User: Which surface does this nanobody cover on its target, a nuclear transport factor 2 family protein from Streptomyces?

Target: MTRMQAGDLSGALEMVDEEAVWQEAETLPWSGQWRGPDGFARLEGAINVSAEMTVRDYAIVEAGEVVEMRLNLEFVSRKSGRRLPMEVVEHYTVREGKIHGANAFYKDTQAVNDLVKHG

Starting nanobody: EVQLVESGGGLVQPGGSLRLSCAASGFDFDDGLMSWVRQAPGKGLEWVATIWGDGSNTDYVDSVQGRFTISRDNAKKSLYLQMNSLRAEDTAVYYCARLRYFGFLGLFQDDKRGQGTLVTVSS

Predicted complex (target, then binder):
């Protein structure tokens, strides 16, 4: 579980429980709650409209049922092409091999908003 | 647009070696993590190895640790996989992939992949 897993988006969504809730950070264009596999898919689409994300580094830490992803991302604005490094932490609740919830935390949501809204 | 072209596959006997190559274009190759993934006949995709943008760190699935070496040449925008001590279970189509991030898995490969390169290990 501390090692990388490969898969496509479709396969990844099969791991999402029907009642799972992804909680995104406040104030972002994609903020709020996204429910189930369909909700998770719509969230990916909502982010992708505004920005591309490149993974620069990651770490995974397990604590009981919670899996924490520590991410060093780079957002690239689709509007302007400008680049913004961003630290993101995500907490997943995993039970019986399925994701039952997720919560995303950004170091600086204002910077992300400025990137995607202003370019 | 993102393009990834894999090559170097072929038929090899158990215990043999192959070196796979991947030519990349259409994105900032130097910044991001790159991976090799493979798909055995009738199976799903399996992650094989990952290398960080500056080459400072690598990671491998347990079954290939010590036998495979991932490397990159950022000047040539190329990714490599040296495969030694090949086994029948290494038979698969191998793809290079830019690691993309979609929250709940941490990592999945970009939808944009090349055709892959077939490695067959058979006596």
């Amino acid at each position: 579980m501390t090692r990388m897993q490969a898969g496509d988006l479709s396969g990844a969504l099969e791991m999402v429980d029907e009642e799972a809730v992804w909680q995104e950070a406040e104030t972002l264009p994609w903020s709020g709650q996204w429910r189930g596999p369909d909700g998770f898919a719509r969230l990916e689409g909502a982010i992708n409209v505004s920005a591309e994300m490149t993974v620069r580094d990651y770490a995974i830490v397990e604590a009981g049922e919670v899996v924490e992803m520590r991410l060093n991302l780079e957002f690239v604005s689709r509007k302007s092409g400008r680049r913004l490094p961003m630290e993101v932490v995500e907490h997943y609740t995993v039970r019986e091999g399925k994701i039952h919830g997720a919560n995303a935390f950004y170091k600086d949501t204002q910077a992300v908003n400025d990137l995607v809204k202003h370019g | 647009e993102v393009q990834l072209v894999e090559s170097g596959g072929g038929l090899v006997q158990p215990g043999g070696s192959l070196r796979l190559s991947c030519a990349a274009s259409g994105f900032d190759f130097d910044d991001g993590l790159m991976s090799w993934v493979r798909q055995a006949p009738g199976k799903g995709l399996e992650w094989v190895a990952t290398i960080w943008g500056d080459g400072s760190n690598t990671d491998y699935v347990d079954s290939v640790q010590g036998r495979f070496t991932i490397s990159r040449d950022n000047a040539k925008k190329s990714l490599y996989l040296q495969m030694n001590s090949l086994r029948a279970e290494d038979t698969a189509v191998y793809y290079c992939a830019r690691l993309r991030y979609f929250g709940f898995l941490g990592l999945f490969q970009d939808d944009k992949r090349g055709q892959g390169t077939l490695v067959t290990v058979s006596s």

Model: It covers the target strand from E52 to Y58, parts of neighboring strands, the loop from R3 to G7, and helix residues such as L9, A12 and F40. Numbering is sequential along each chain, with no antibody scheme. All structures and binding outcomes here are computational estimates, and none has been measured.

User: The first step is T50->M/L105->Y. How does it compare with the start, our parent sequence for now?

Model: T50 in CDR2 rests on target M4, and L105 in CDR3 on target A12. The variant ranks worse and cannot be placed reliably on the target. The larger side chains may crowd these sites, though neither mutation is isolated.

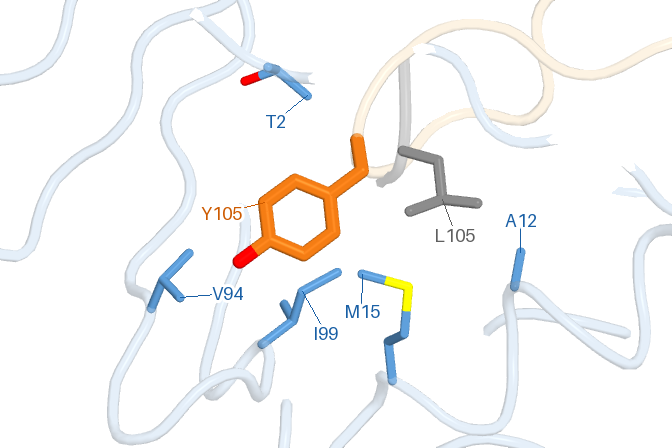
L105->Y near target A12, M15 and V94, with the old side chain gray, the new one orange and target residues blue. Each close-up shows one of several predicted models, with close polar atoms joined by dashes; a bond that most other predictions lack is treated as absent in the text.

User: What about L33->V alone?

Model: L33 in CDR1 lies against target V55, R56 and Y58. With valine, the design is a far poorer predicted binder and its placement is uncertain. Valine is shorter and branches closer to the backbone, so it probably fits this strand less well.

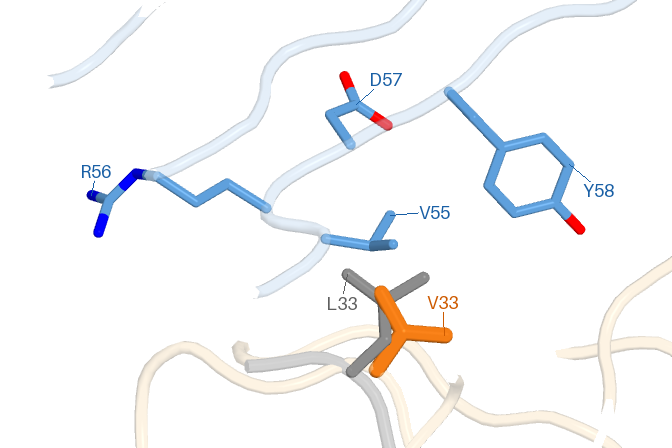
L33->V beside target V55, R56, D57 and Y58.

User: What does G32->Y/F104->G do?

Model: G32 in CDR1 only grazes target T54 and V55. F104 in CDR3 sits against target W22 and F40, its backbone hydrogen-bonded to Y92. The modelled interface improves, and this becomes the parent sequence. Y32 covers target T54, V55 and R56 and hydrogen-bonds to E74. G104 makes little contact, but neighboring L105 gains target L9 and E44. Tyrosine may fill vacant space while glycine lets the loop resettle; either could account for the gain.

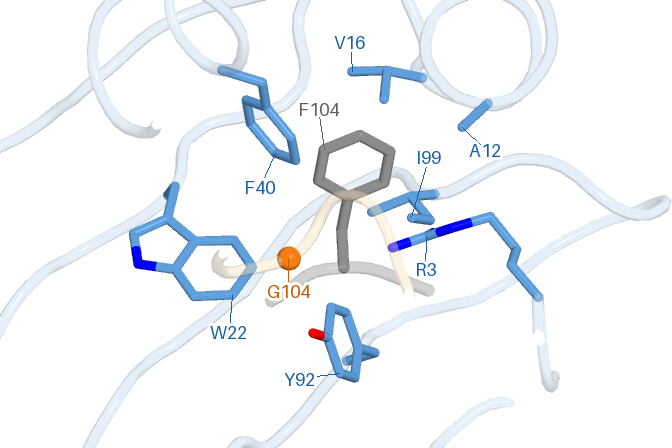
F104->G near target W22, F40 and Y92.

User: And Y32->Q/D110->K?

Model: Y32 has the contacts just described, while D110 in CDR3 sits near target E52, another negative charge. This pair ranks worse, and the binder shifts position. Q32 hydrogen-bonds to target T54 and E74 but lacks the ring's packing, and K110 finds no lasting partner. The lost packing may outweigh any relief from repulsion.

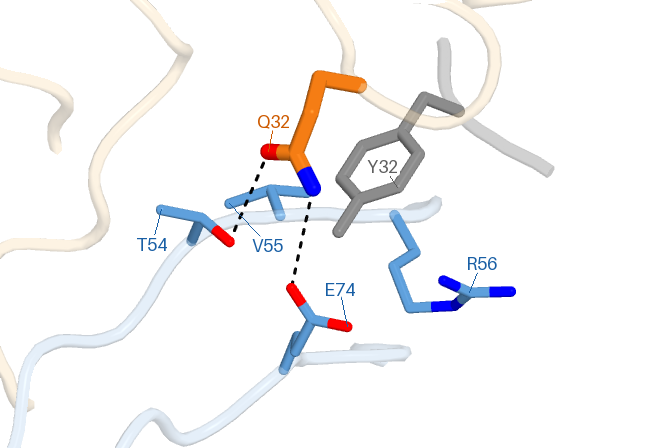
Y32->Q with target T54, V55, R56 and E74.

User: How does L99->T fare?

Model: L99 in CDR3 leans on target V55, and their backbones share a hydrogen bond. The modelled interface deteriorates sharply, leaving no dependable binding arrangement. A shorter, more polar side chain probably gives that backbone pairing too little hydrophobic support.

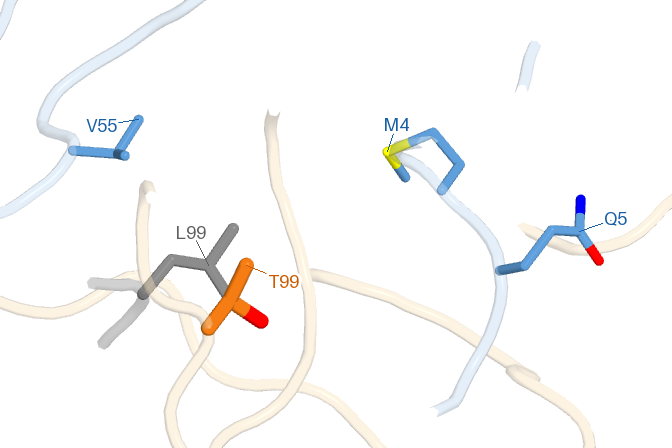
L99->T near target M4, Q5 and V55.

User: What happens with R100->Y/G106->D?

Model: In CDR3, R100 forms a salt bridge with target E52, although it is also near positive R78. G106 has no consistent contact. The result is a far poorer predicted binder whose contacts cannot be trusted. Losing the bridge or restricting a flexible glycine position could each be responsible.

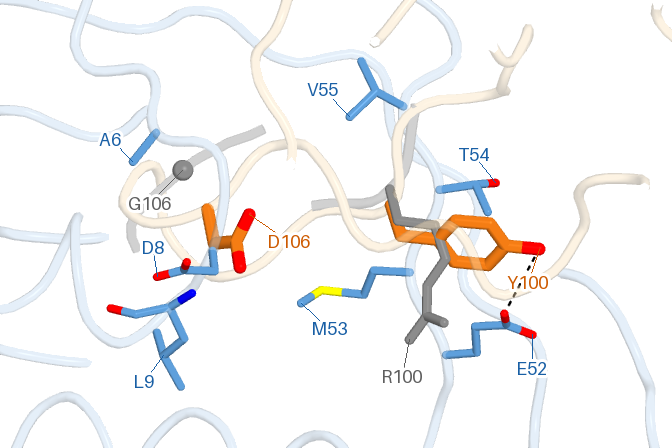
R100->Y/G106->D with target A6, D8, L9 and E52 to V55.

User: And F102->Y/L105->V?

Model: Both CDR3 residues touch target E44, and L105 also meets L9, L13 and F40 on the target's helices. The variant ranks worse, with no reliable placement. Valine may be too short to span that hydrophobic patch, but the tyrosine's added hydroxyl could also matter.

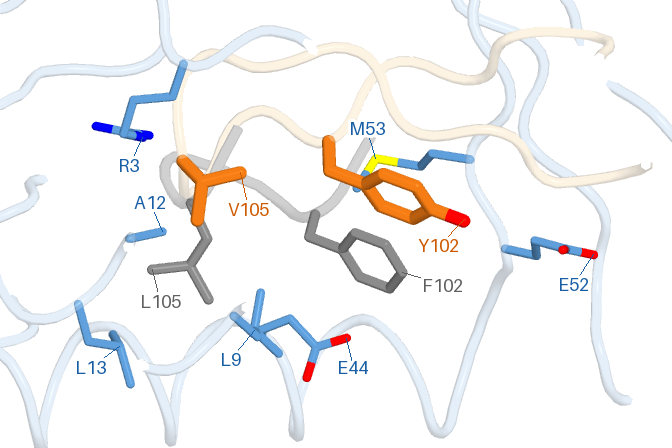
F102->Y/L105->V laid onto the parent sequence's pose, near target L9, A12, L13 and E44.

User: What does D110->F give?

Model: D110 still lies near the like-charged target E52. The modelled interface improves greatly, so the mutation joins the parent sequence. F110 settles against target M4 and A6, while binder F108 gains target V55 and binder L107 trades target M4 and Y58 for G7. The likely benefit is new hydrophobic contact together with less repulsion. The earlier lysine also removes the acid, but offers no such packing and comes with another mutation.

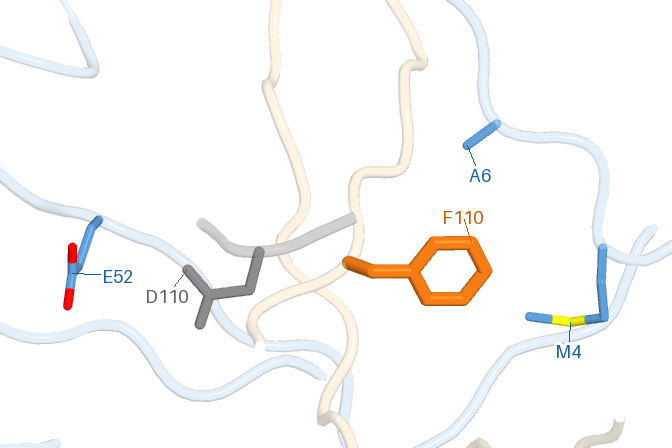
D110->F with target M4, A6 and E52.

User: How about N57->T/F108->Y?

Model: N57 in CDR2 makes no regular contact, and F108 in CDR3 lies on target V55, Y58, M69 and L71. This is a better predicted binder, and both mutations carry forward. Y108 moves to target M4, Q5 and A6, pairing its backbone with that of Q5. Binder Y101 gains target M4, and binder D59 forms a salt bridge with target R3. Since T57 remains unengaged, the tyrosine seems the likelier cause, though this step does not separate them.

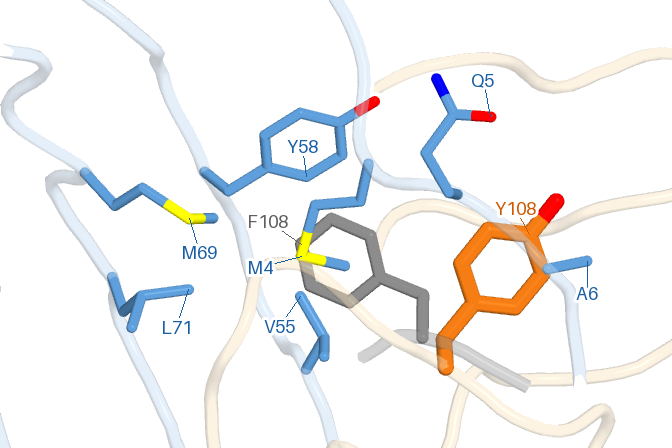
F108->Y among target M4, Q5, A6, V55, Y58, M69 and L71.

User: What about L33->Y?

Model: L33 now touches target R56, D57 and Y58, with a hydrogen bond between its backbone and that of R56. Tyrosine ranks far worse. It keeps that bond but packs only against target Y58, and binder W52 loses its hydrogen bond to the Y58 backbone. The ring may be too bulky to share this space.

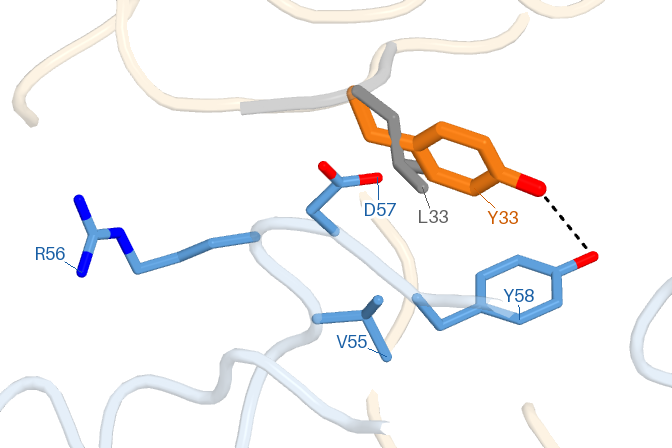
L33->Y beside the target strand from V55 to Y58.

User: How does Y108->I/F110->L compare?

Model: Y108 lies along target M4 to A6, and F110 touches A6. The modelled interface deteriorates greatly. I108 contacts target M4, V55 and Y58 without the Q5 backbone bond, and L110 has no stable contact. Broad aromatic rings appear to cover this target loop better than branched aliphatic groups.

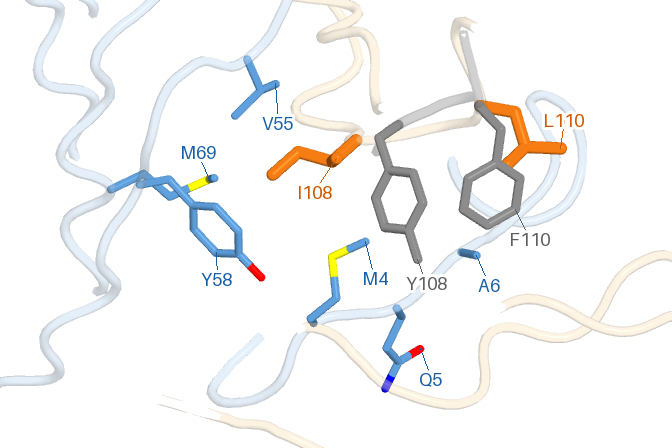
Y108->I/F110->L with target M4, Q5, A6, V55 and Y58.

User: And D31->E/L33->W?

Model: D31 in CDR1 forms a salt bridge with target R56, and L33 rests on target R56 to Y58. Together the mutations make a far poorer predicted binder. E31 keeps the bridge and W33 the backbone bond, but binder W52 loses its hydrogen bonds to target D57 and Y58 and its packing against Y58. This resembles the tyrosine result and suggests crowding at 33, although E31 may contribute.

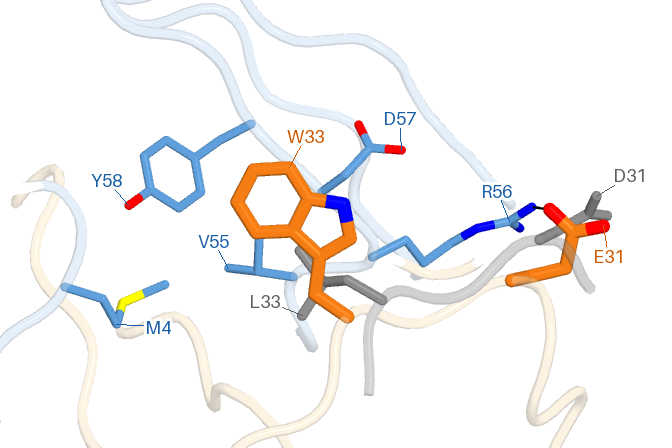
D31->E/L33->W near target R56, D57 and Y58.

User: What follows from W52->L/L107->V?

Model: W52 in CDR2 holds target D57 and Y58 as just described, and L107 in CDR3 nestles against target L9 and A12. The variant ranks far worse. Both replacements merely brush the target. Leucine cannot supply tryptophan's side-chain hydrogen bonding, and valine has less reach than leucine, so both losses plausibly count.

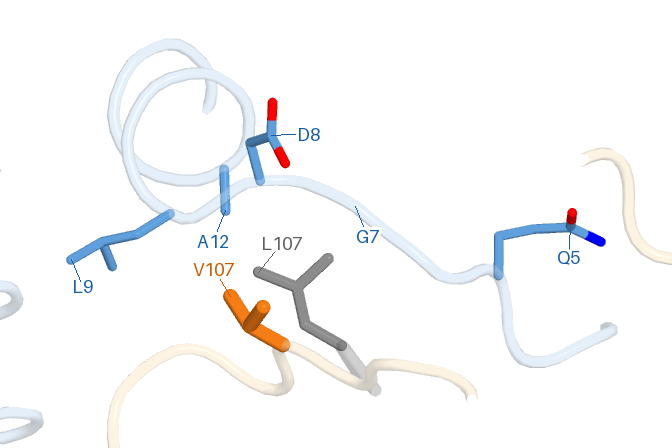
L107->V near target G7, D8, L9 and A12.

User: What about Y32->F/R98->Y?

Model: Y32 hydrogen-bonds to target T54 and E74 and lies against V55, R56 and E74. R98 in CDR3 just skims target T54. The modelled interface deteriorates sharply. F32 keeps the packing without the hydrogen bonds, Y98 rests on target T54, and binder L105 loses a backbone bond to target Y92. The missing hydroxyl is a plausible cause, but Y98 may also disturb CDR3.

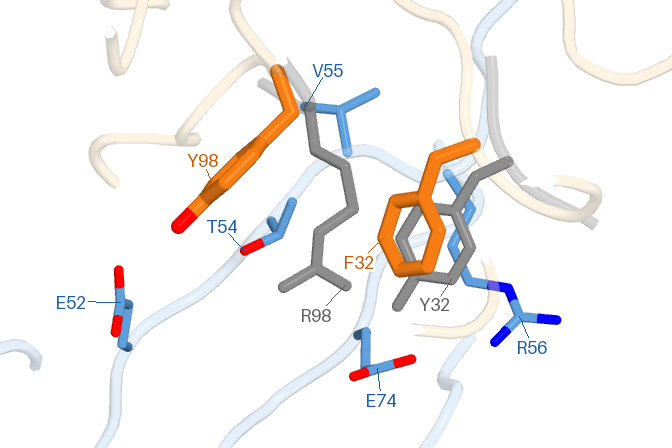
Y32->F/R98->Y with target T54, V55, R56 and E74.

User: How does L99->R/R100->E do?

Model: L99 pairs with target V55, and R100 bridges to target E52. This is a far poorer predicted binder, with no trustworthy placement. It puts a charge at a hydrophobic contact and an acid beside an acid, and either could disrupt the fit.

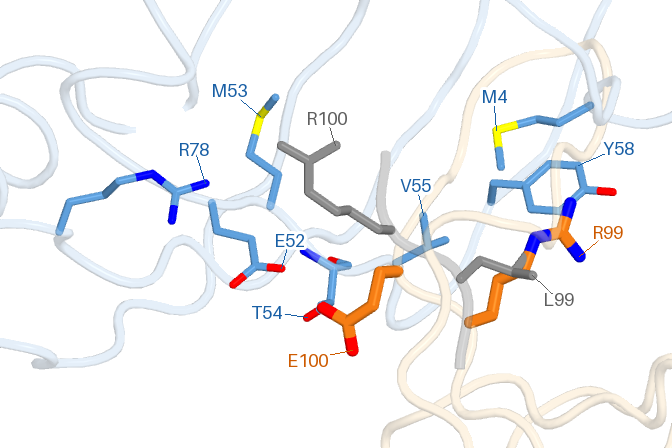
L99->R/R100->E laid onto the parent sequence's pose, near target E52, V55 and R78.

User: And G103->R/Y108->H?

Model: G103 in CDR3 lightly contacts target W22, E44 and M53, while Y108 covers target M4 to A6. The pair ranks far worse. Yet R103 forms salt bridges with target E24 and E90 and lies against W22, I47 and M53, while H108 keeps target M4 and Q5, losing only A6. These contacts do not explain so large a drop. Burying arginine may cost more than its new partners repay.

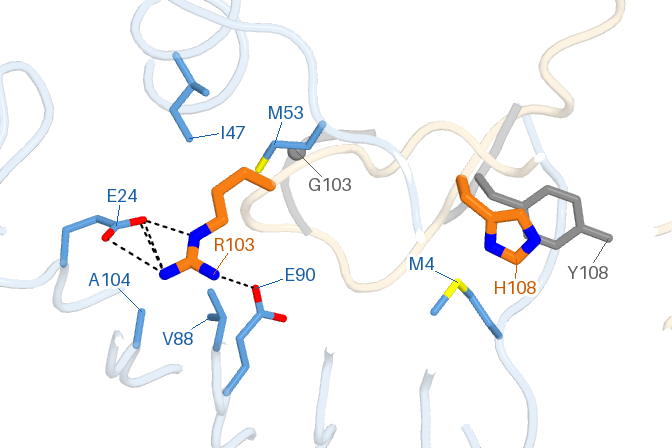
G103->R/Y108->H with target M4, E24, I47, M53 and E90.

User: What does D31->L do?

Model: D31 makes the salt bridge to target R56. With leucine, the modelled interface deteriorates greatly. L31 touches R56 but cannot pair with its charge, and binder Y32 loses its packing against target E74. The negative charge seems to be what this position contributes.

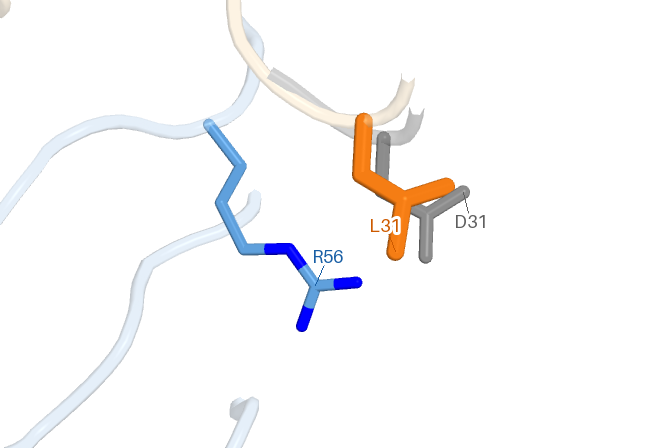
D31->L beside target R56.

User: And Y108->L?

Model: Y108 rests on target M4, Q5 and A6, with its backbone bonded to Q5. Leucine ranks worse. It contacts target Y58 and M69 instead, while binder Y101 loses target M4 and binder L105 loses its bond to target Y92. Like phenylalanine and isoleucine, leucine seems drawn to the hydrophobic strand surface, whereas a ring with a polar group stays by the loop.

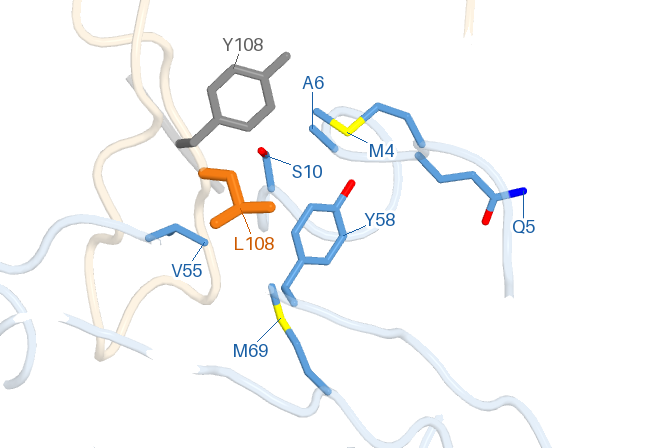
Y108->L with target M4, Q5, A6, Y58 and M69.

User: Which design ranks best overall?

Model: The one carrying G32->Y/N57->T/F104->G/F108->Y/D110->F. It is a far better predicted binder than the start, and its interface is modelled with confidence.

Its sequence: EVQLVESGGGLVQPGGSLRLSCAASGFDFDDYLMSWVRQAPGKGLEWVATIWGDGSTTDYVDSVQGRFTISRDNAKKSLYLQMNSLRAEDTAVYYCARLRYFGGLGLYQFDKRGQGTLVTVSS

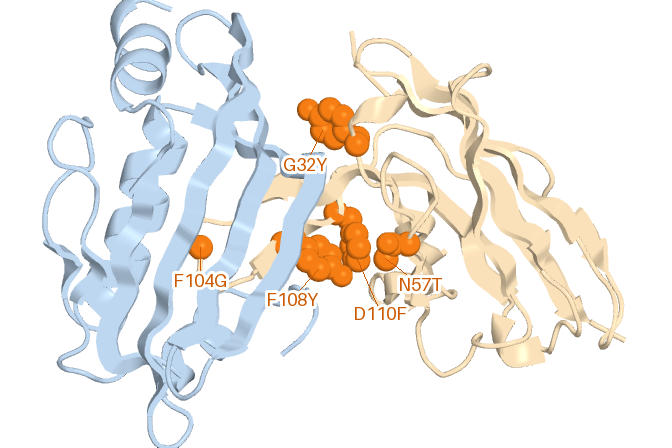
The whole final complex, with the target pale blue, the binder pale orange and side chains that differ from the start as orange spheres.

User: So what does this target want from a binder?

Model: The predictions favor backbone pairing along the target's E52 to Y58 strand, made by binder L33, L99 and Y101 and supported by well-fitted side chains. Single mutations support leucine at binder positions 33 and 99, and an acid at 31 facing target R56. Paired mutations suggest, less firmly, tyrosine at 32 for target T54 and E74, tryptophan at 52 for target D57 and Y58, and arginine at 100 for target E52.

On the target's M4 to A6 loop, they favor tyrosine at binder position 108 and phenylalanine at 110. Leucines at 105 and 107 appear to suit the nearby helical surface, with glycines at 103 and 104 perhaps giving CDR3 room to bend.

They disfavor shrinking or enlarging binder L33, polar or charged replacements for L99, and removing the salt bridges to the strand. They also caution against an acid near target E52 and against arginine at binder position 103, even when it appears to add contacts.